The target was a Rieske domain-containing protein.

Target sequence: MATPTTITGEHSLQRLTAAADRLDGVRRRDLSQGDWVLVTTKNSLYVICALGNDLYQVSGGYFDRKGLSPATTTINGCTWGGTAIKVDIVAGPGLFLEFGNRVLTTRIQNVRVLRAGQSLPH

Starting nanobody, numbered sequentially along the chain: EVQLVESGGGVVQPGRSLRLSCAASGFTVSSYLMSWVRQAPGKGLEWIGDIVGMGITKYNPSLKSLVTISRDDSTNTLYLQMNSLRAEDTAIYYCAKYSLANLNEPDLWGKGTLVTVSS

The predicted pose of the binder on its target:
């Protein structure tokens, strides 16, 4: 699933980015070498494999369309579409992911992490 | 028309190997998360493994030494290679596709192909 203390009264950018963490957002520090992060937008699937040392192997979306897959890149973080970037978030629903080459995804629909070495409850 | 068709099932003796195929039409398999899943008689669904992207795979740890998932993008076909088959591997084997909107539940299944391991 083949079948997942309330902050009130303030509408800060930090509150919005913290909510993304609690909505299946993936933090950089929570990824280990060999973990996959599957990120979908309306029309694309990005496959992101953590290589360790803050490097990622990426395919899909922009990288497929430009014939660059697989590409090794960094991930700058995520944004809500404004000027601020949340550097500790690799991907989160509703956000835009910026790769190290400054390419920005369209709005993220879904995120799934596949952990290396994890037993699956299926 | 969007569909998945498994084939290659049949009766096989214990200890032998078998390769199953899953032919996809109406979509490009390399653009989606795909899985092999099986259901033994009277049992629930058991996840075998996933394949995604550039052919990256992840397996059920209890089956990892016995199975290999691969994909031929030129024929839009997935494969499941199974080795050292045992009677407990008797099951209907399905391939499954996930939508971009929900990576936690398949949106398309094949009809399945029956594998019977019997001496």
């Amino acid at each position: 699933m083949a079948t997942p203390t309330t902050i009130t009264g303030e509408h800060s950018l930090q509150r919005l980015t913290a909510a993304a963490d609690r909505l299946d957002g993936v933090r950089r520090r929570d990824l280990s070498q060999g973990d996959w992060v599957l990120v979908t937008t309306k029309n694309s699937l990005y496959v992101i494999c953590a290589l360790g040392n803050d490097l990622y192997q990426v395919s899909g979306g922009y990288f497929d369309r430009k014939g660059l897959s697989p590409a090794t890149t960094t991930i700058n973080g995520c944004t809500w579409g404004g000027t601020a970037i949340k550097v500790d978030i690799v991907a989160g629903p509703g956000l835009f992911l910026e790769f190290g080459n400054r390419v920005l995804t369209t709005r993220i629909q879904n995120v799934r992490v596949l952990r290396a070495g994890q037993s699956l409850p299926h | 028309e969007v569909q998945l068709v498994e084939s290659g099932g049949g009766v096989v003796q214990p200890g032998r190997s078998l390769r199953l195929s899953c032919a996809a039409s109406g979509f490009t398999v390399s653009s989606y998360l795909m899985s092999w899943v099986r259901q033994a008689p009277g049992k629930g669904l058991e996840w075998i493994g996933d394949i995604v992207g550039m052919g990256i795979t992840k397996y059920n740890p209890s089956l990892k030494s016995l199975v290999t998932i691969s994909r031929d993008d030129s024929t839009n076909t997935l494969y499941l290679q199974m080795n050292s088959l045992r009677a407990e591997d008797t099951a209907i084997y399905y391939c499954a596709k996930y939508s971009l909107a929900n990576l936690n539940e398949p949106d398309l299944w094949g009809k399945g192909t029956l594998v019977t391991v019997s001496s």

All structures and binding outcomes here were computed, not measured.

The first round tried N104F in CDR3, and with it the binder was predicted to hold the target more firmly. Asn104 had only grazed the target's Pro4 and Arg112, whereas Phe104, in a shifted pose, lay against Ala18, Arg22 and Arg112. An aromatic face can rest along arginine side chains, which may explain the gain. This variant became the current lead.

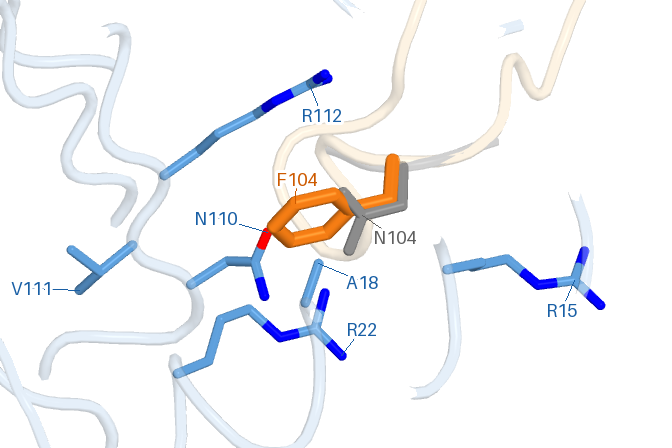
N104F, with the old side chain gray, the new one orange, and target residues including Ala18, Arg22 and Arg112 blue. Only one of the repeated predictions is pictured each time, with dashes for its possible hydrogen bonds; the description keeps to bonds found in a majority of the models.

Y59T, in CDR2, was set against the current lead, and the predicted advantage went to the variant, which was carried forward. Tyrosine and threonine alike only brushed the target's Ser119. The pose moved, and binder Asp50 lost a contact with target Leu120 acquired in the previous round, but nothing in these contacts explained the improvement.

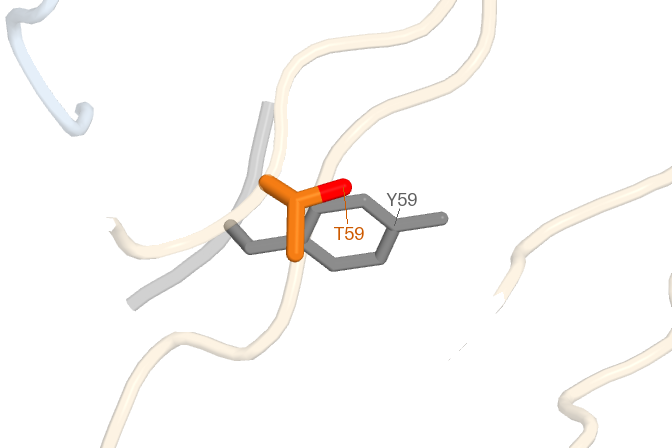
Y59T, with no target residue near enough to be drawn.

After V52I, predicted binding was far worse than that of the current lead. Val52 in CDR2 had nestled against the target's Trp36, Leu38, Leu45 and Val47, a hydrophobic patch on its strands. With isoleucine, the binder could not be placed reliably. The chemistry hardly differed, so the site probably lacked room for an extra carbon.

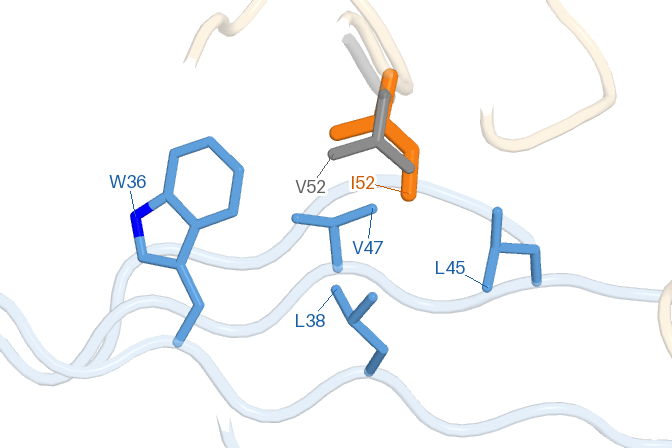
V52I among target residues Trp36, Leu38, Leu45 and Val47.

What L103H did to modelled binding was send it sharply down. Leu103 in CDR3 had touched the target's Leu38, Thr40, Asn110 and Arg112, its backbone hydrogen-bonding to the last two. Histidine gave no dependable pose, perhaps because a flat, polar ring could not fill the leucine's place while keeping that backbone aligned.

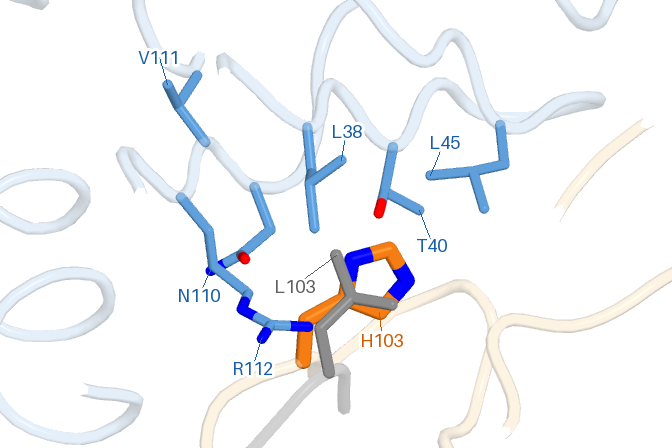
L103H beside target residues Leu38, Thr40, Asn110 and Arg112.

Once L100W was made, the computed interaction was severely undermined. Leu100, also in CDR3, had rested on the target's Thr40, Asn43 and Ser44, with a hydrogen bond from its backbone to Thr40. No convincing complex emerged with tryptophan, which was likely too bulky for this turn between strands.

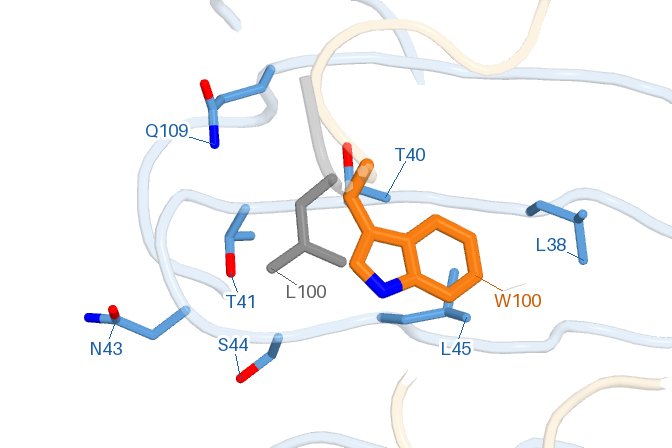
L100W laid onto the earlier pose, near target Thr40, Asn43 and Ser44.

The L33Y variant was one to drop, predicted to bind far worse. Leu33 in CDR1 had made a hydrophobic contact with the target's Leu38, and with tyrosine the binder's placement became uncertain. A longer, rigid side chain tipped with a hydroxyl presumably fitted poorly there.

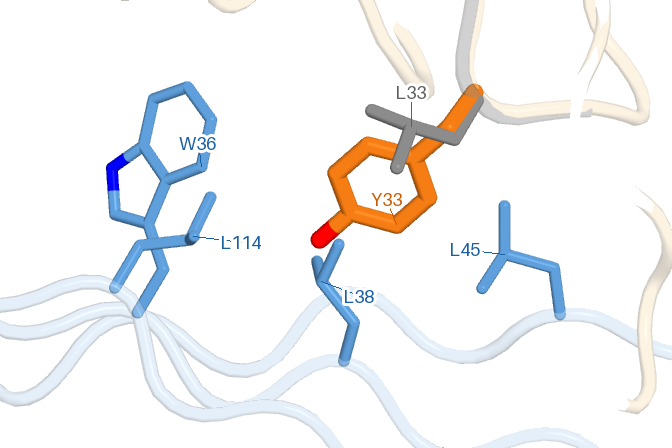
L33Y laid onto the earlier pose, with target Trp36, Leu38, Leu45 and Leu114.

With F104D, the binder was expected to hold the target less firmly. Asp104 formed a salt bridge with the target's Arg112, but the ring's packing on Arg22 and Arg112 was gone. As the pose shifted, binder Met54 reached target Pro70, while binder Leu103 lost its backbone hydrogen bond to target Asn110. Pairing the charges apparently did not repay those losses.

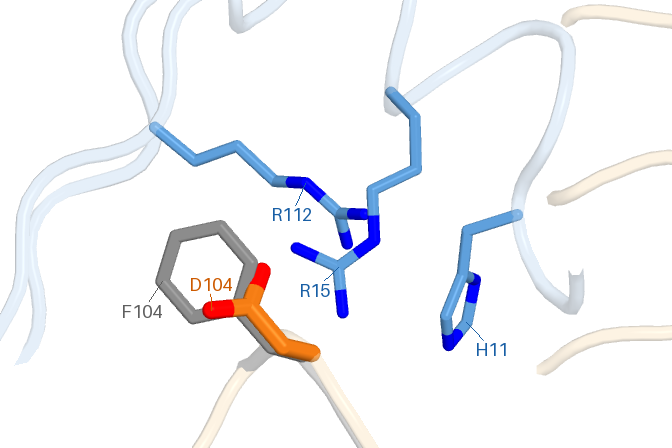
F104D with target residues His11, Arg15 and Arg112.

F104N versus the current lead ended with the predicted advantage on the lead's side. Restoring asparagine traded packing on the target's Arg22 and Arg112 for a glancing touch on Arg112. That agreed with the first round and suggested the ring still mattered with Thr59 in the binder.

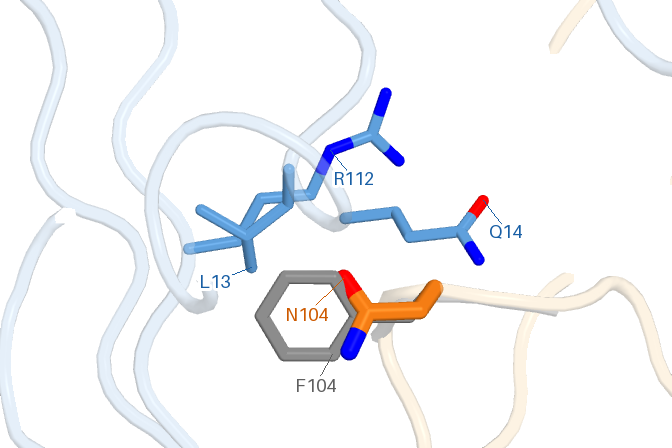
F104N with target residues Leu13, Gln14 and Arg112.

Binding after K58Y was computed to be much poorer than the current lead's. Lys58 in CDR2 had lain across the target's Trp36 and Leu114, presumably using its hydrocarbon stem. Those nonpolar neighbours might seem to suit a ring, yet tyrosine yielded no trustworthy pose, leaving no new contacts to explain the result.

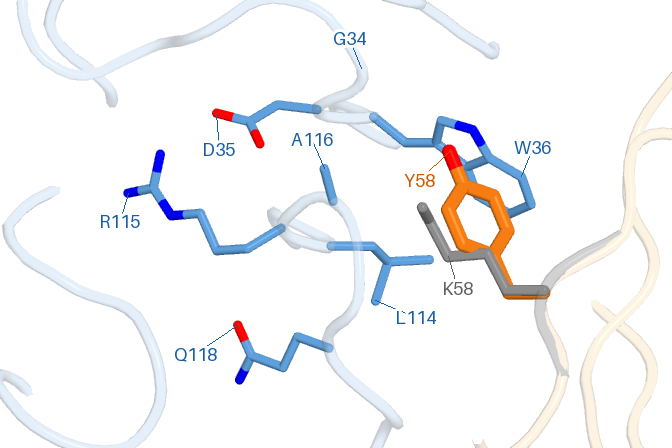
K58Y laid onto the earlier pose, near target Asp35, Trp36, Leu114 and Gln118.

The effect of M54G was that predicted binding fell steeply. Met54 in CDR2 had leaned on the target's Ser59 and Ser69, whereas glycine scarcely reached Ser59. Removing the side chain cost that packing and may also have made the loop too flexible.

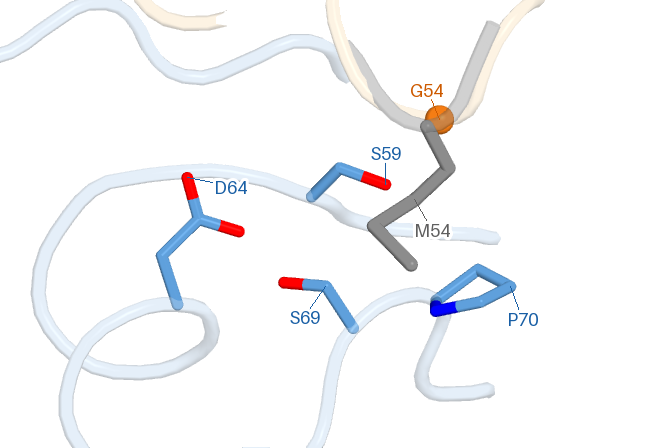
M54G with target residues Ser59, Asp64, Ser69 and Pro70.

Once N102H was introduced in CDR3, the modelled interaction was greatly weakened. Both asparagine and histidine merely skimmed the target's Asn110, but the binder's neighbouring Leu103 lost its backbone hydrogen bond to that residue. Asn102 may therefore have mattered more for shaping the loop than for touching the target.

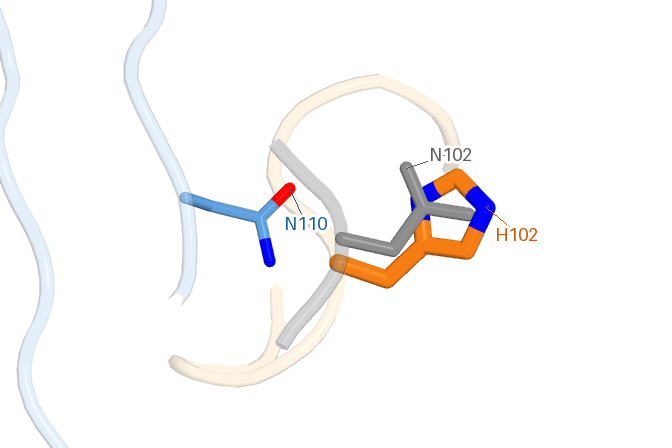
N102H beside target residue Asn110.

The K58F variant was a keeper, predicted to bind better, and became the current lead. Phe58 retained the contacts with the target's Trp36 and Leu114. In the adjusted pose, binder Met54 met target Pro70, and the backbone of binder Thr59 hydrogen-bonded to target Ser119. A nonpolar ring plausibly matched this surface better than lysine, which pointed to the hydroxyl as tyrosine's problem.

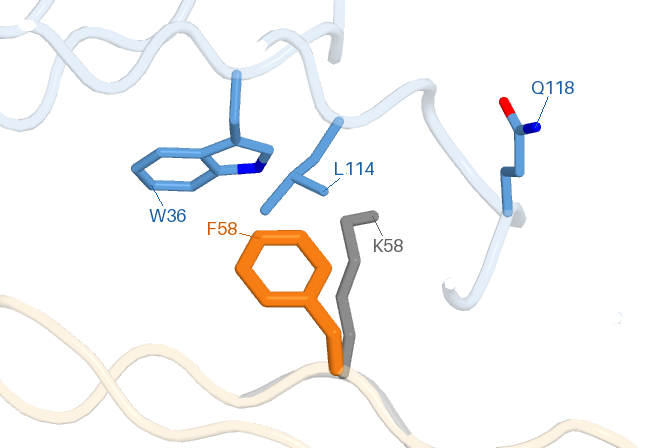
K58F with target residues Trp36, Leu114 and Gln118.

With L33H, the binder's predicted grip was far looser. Where Leu33 had met the target's Leu38, histidine left no well-defined complex. Since it fared badly despite being smaller than tyrosine, the position seemed to need leucine's aliphatic shape or its lack of polarity.

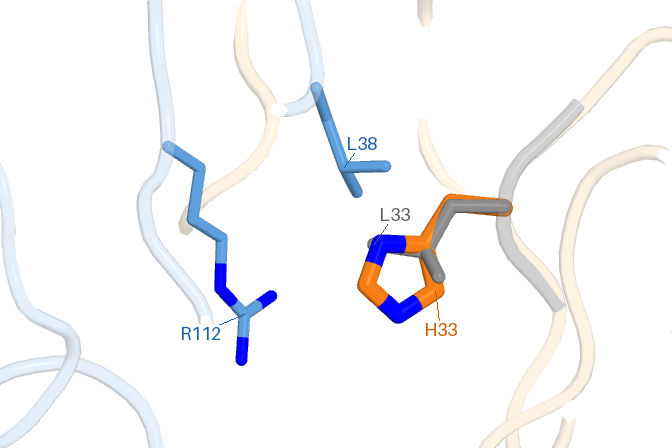
L33H laid onto the earlier pose, with target Leu38 and Arg112.

N102L was compared with the current lead, and the lead had a large computed advantage. The pose shifted, though leucine, like asparagine, made only marginal contact with the target's Asn110. Direct contacts did not account for the drop, but together with the histidine result it fitted a structural role for the binder's Asn102.

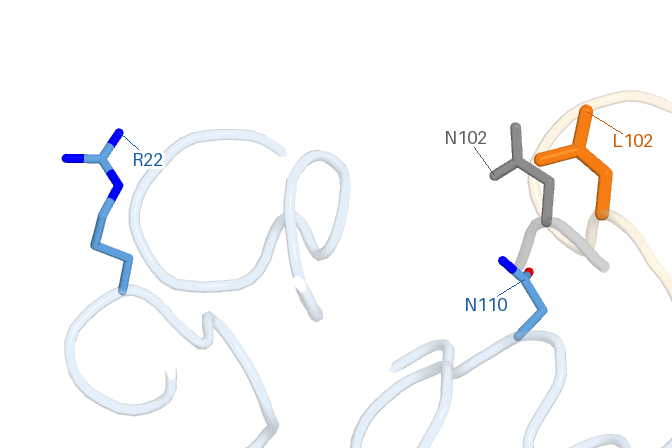
N102L with target residues Arg22 and Asn110.

After F104L, expected binding was worse than the current lead's. By now Phe104 lay against the target's Ala20, Asp21 and Arg22 loop as well as Arg112, and leucine kept no consistent contact. The binder shifted, bringing its framework Leu45 onto target Pro4 but losing the hydrogen bond from its Thr59 to target Ser119. Hydrophobicity alone seemed insufficient here.

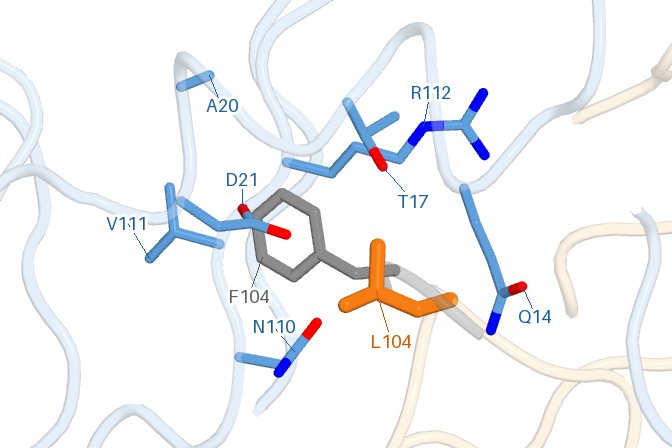
F104L near target residues Ala20, Asp21 and Arg112.

What happened with F58I was that modelled binding went down. Isoleucine still touched the target's Trp36 and Leu114, but the pose moved, and again binder Leu45 gained target Pro4 while binder Thr59 lost its bond to Ser119. The broad ring probably seated the binder better than a short, branched side chain.

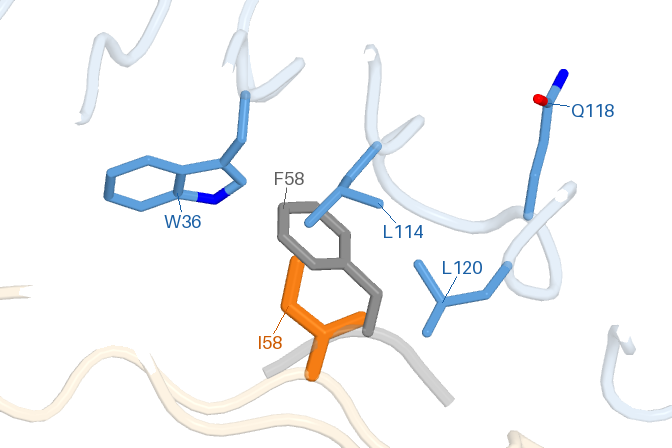
F58I with target residues Trp36, Leu114, Gln118 and Leu120.

Once L100S was in place, the predicted interaction was badly eroded. Serine preserved the packing and backbone hydrogen bond with the target's Thr40 but gave up Asn43 and Ser44. The altered pose added a main-chain hydrogen bond between binder Leu45 and target Thr8, and put binder Phe104 against target Ala19, without making up the loss. Taken with tryptophan, this argued for a medium-sized nonpolar residue.

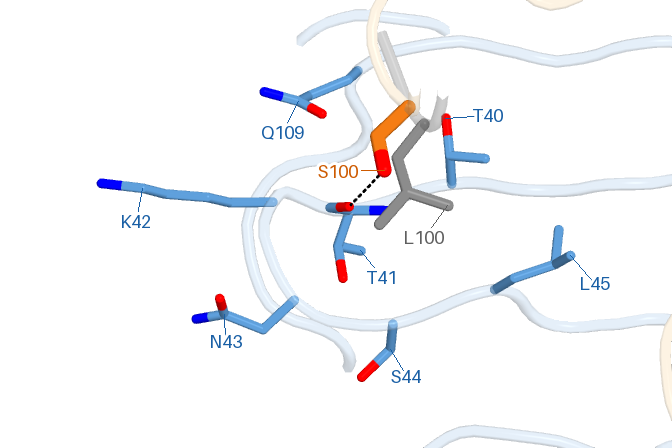
L100S near target residues Thr40, Asn43 and Ser44.

The F104K variant was set aside, with weaker predicted binding. Lysine found no lasting contact to replace the ring's packing on the target's Ala20, Asp21, Arg22 and Arg112, and as the pose shifted, binder Thr59 lost its bond to target Ser119. Repulsion from the arginines may have contributed, although the missing ring was common to every weaker residue tried here.

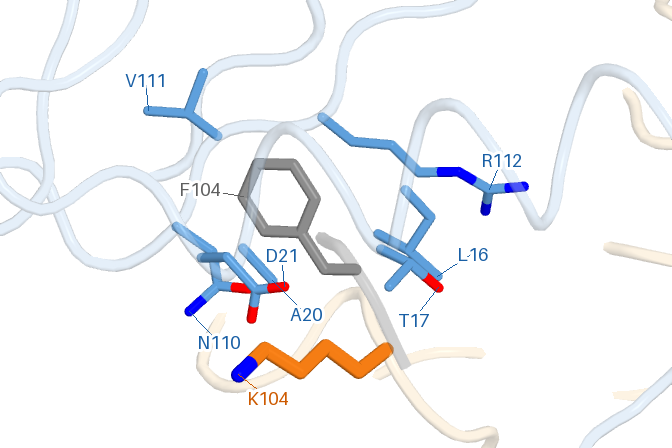
F104K near target residues Ala20, Asp21 and Arg112.

The best design overall carried N104F, Y59T and K58F. It had a confidently modelled interface and was predicted to bind far better than the starting nanobody.

Final sequence: EVQLVESGGGVVQPGRSLRLSCAASGFTVSSYLMSWVRQAPGKGLEWIGDIVGMGITFTNPSLKSLVTISRDDSTNTLYLQMNSLRAEDTAIYYCAKYSLANLFEPDLWGKGTLVTVSS

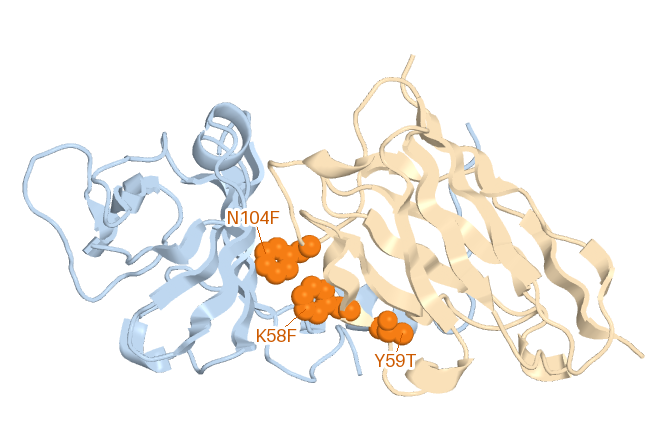
The final complex, with the target pale blue, the binder pale orange, and side chains that differ from the start as orange spheres.

The predictions favored a binder that covered the target's strands with closely fitted aliphatic side chains: Leu33 and Val52 around target Leu38, and Leu100 and Leu103 around target Thr40, with the CDR3 backbone hydrogen-bonded to target Thr40, Asn110 and Arg112. They preferred phenylalanine at binder position 58, joining binder Ile56 on target Trp36, and at 104, against target Arg22 and Arg112. They also favored the reach of the binder's Met54, along with its Thr59 and Asn102, whose side-chain preferences the contacts left largely unexplained.

The changes to avoid in the binder, by these predictions, were bulkier or more polar replacements for the central leucines and valine, glycine at 54, tyrosine or isoleucine at 58, histidine or leucine at 102, and giving up the ring at 104, even for a salt bridge.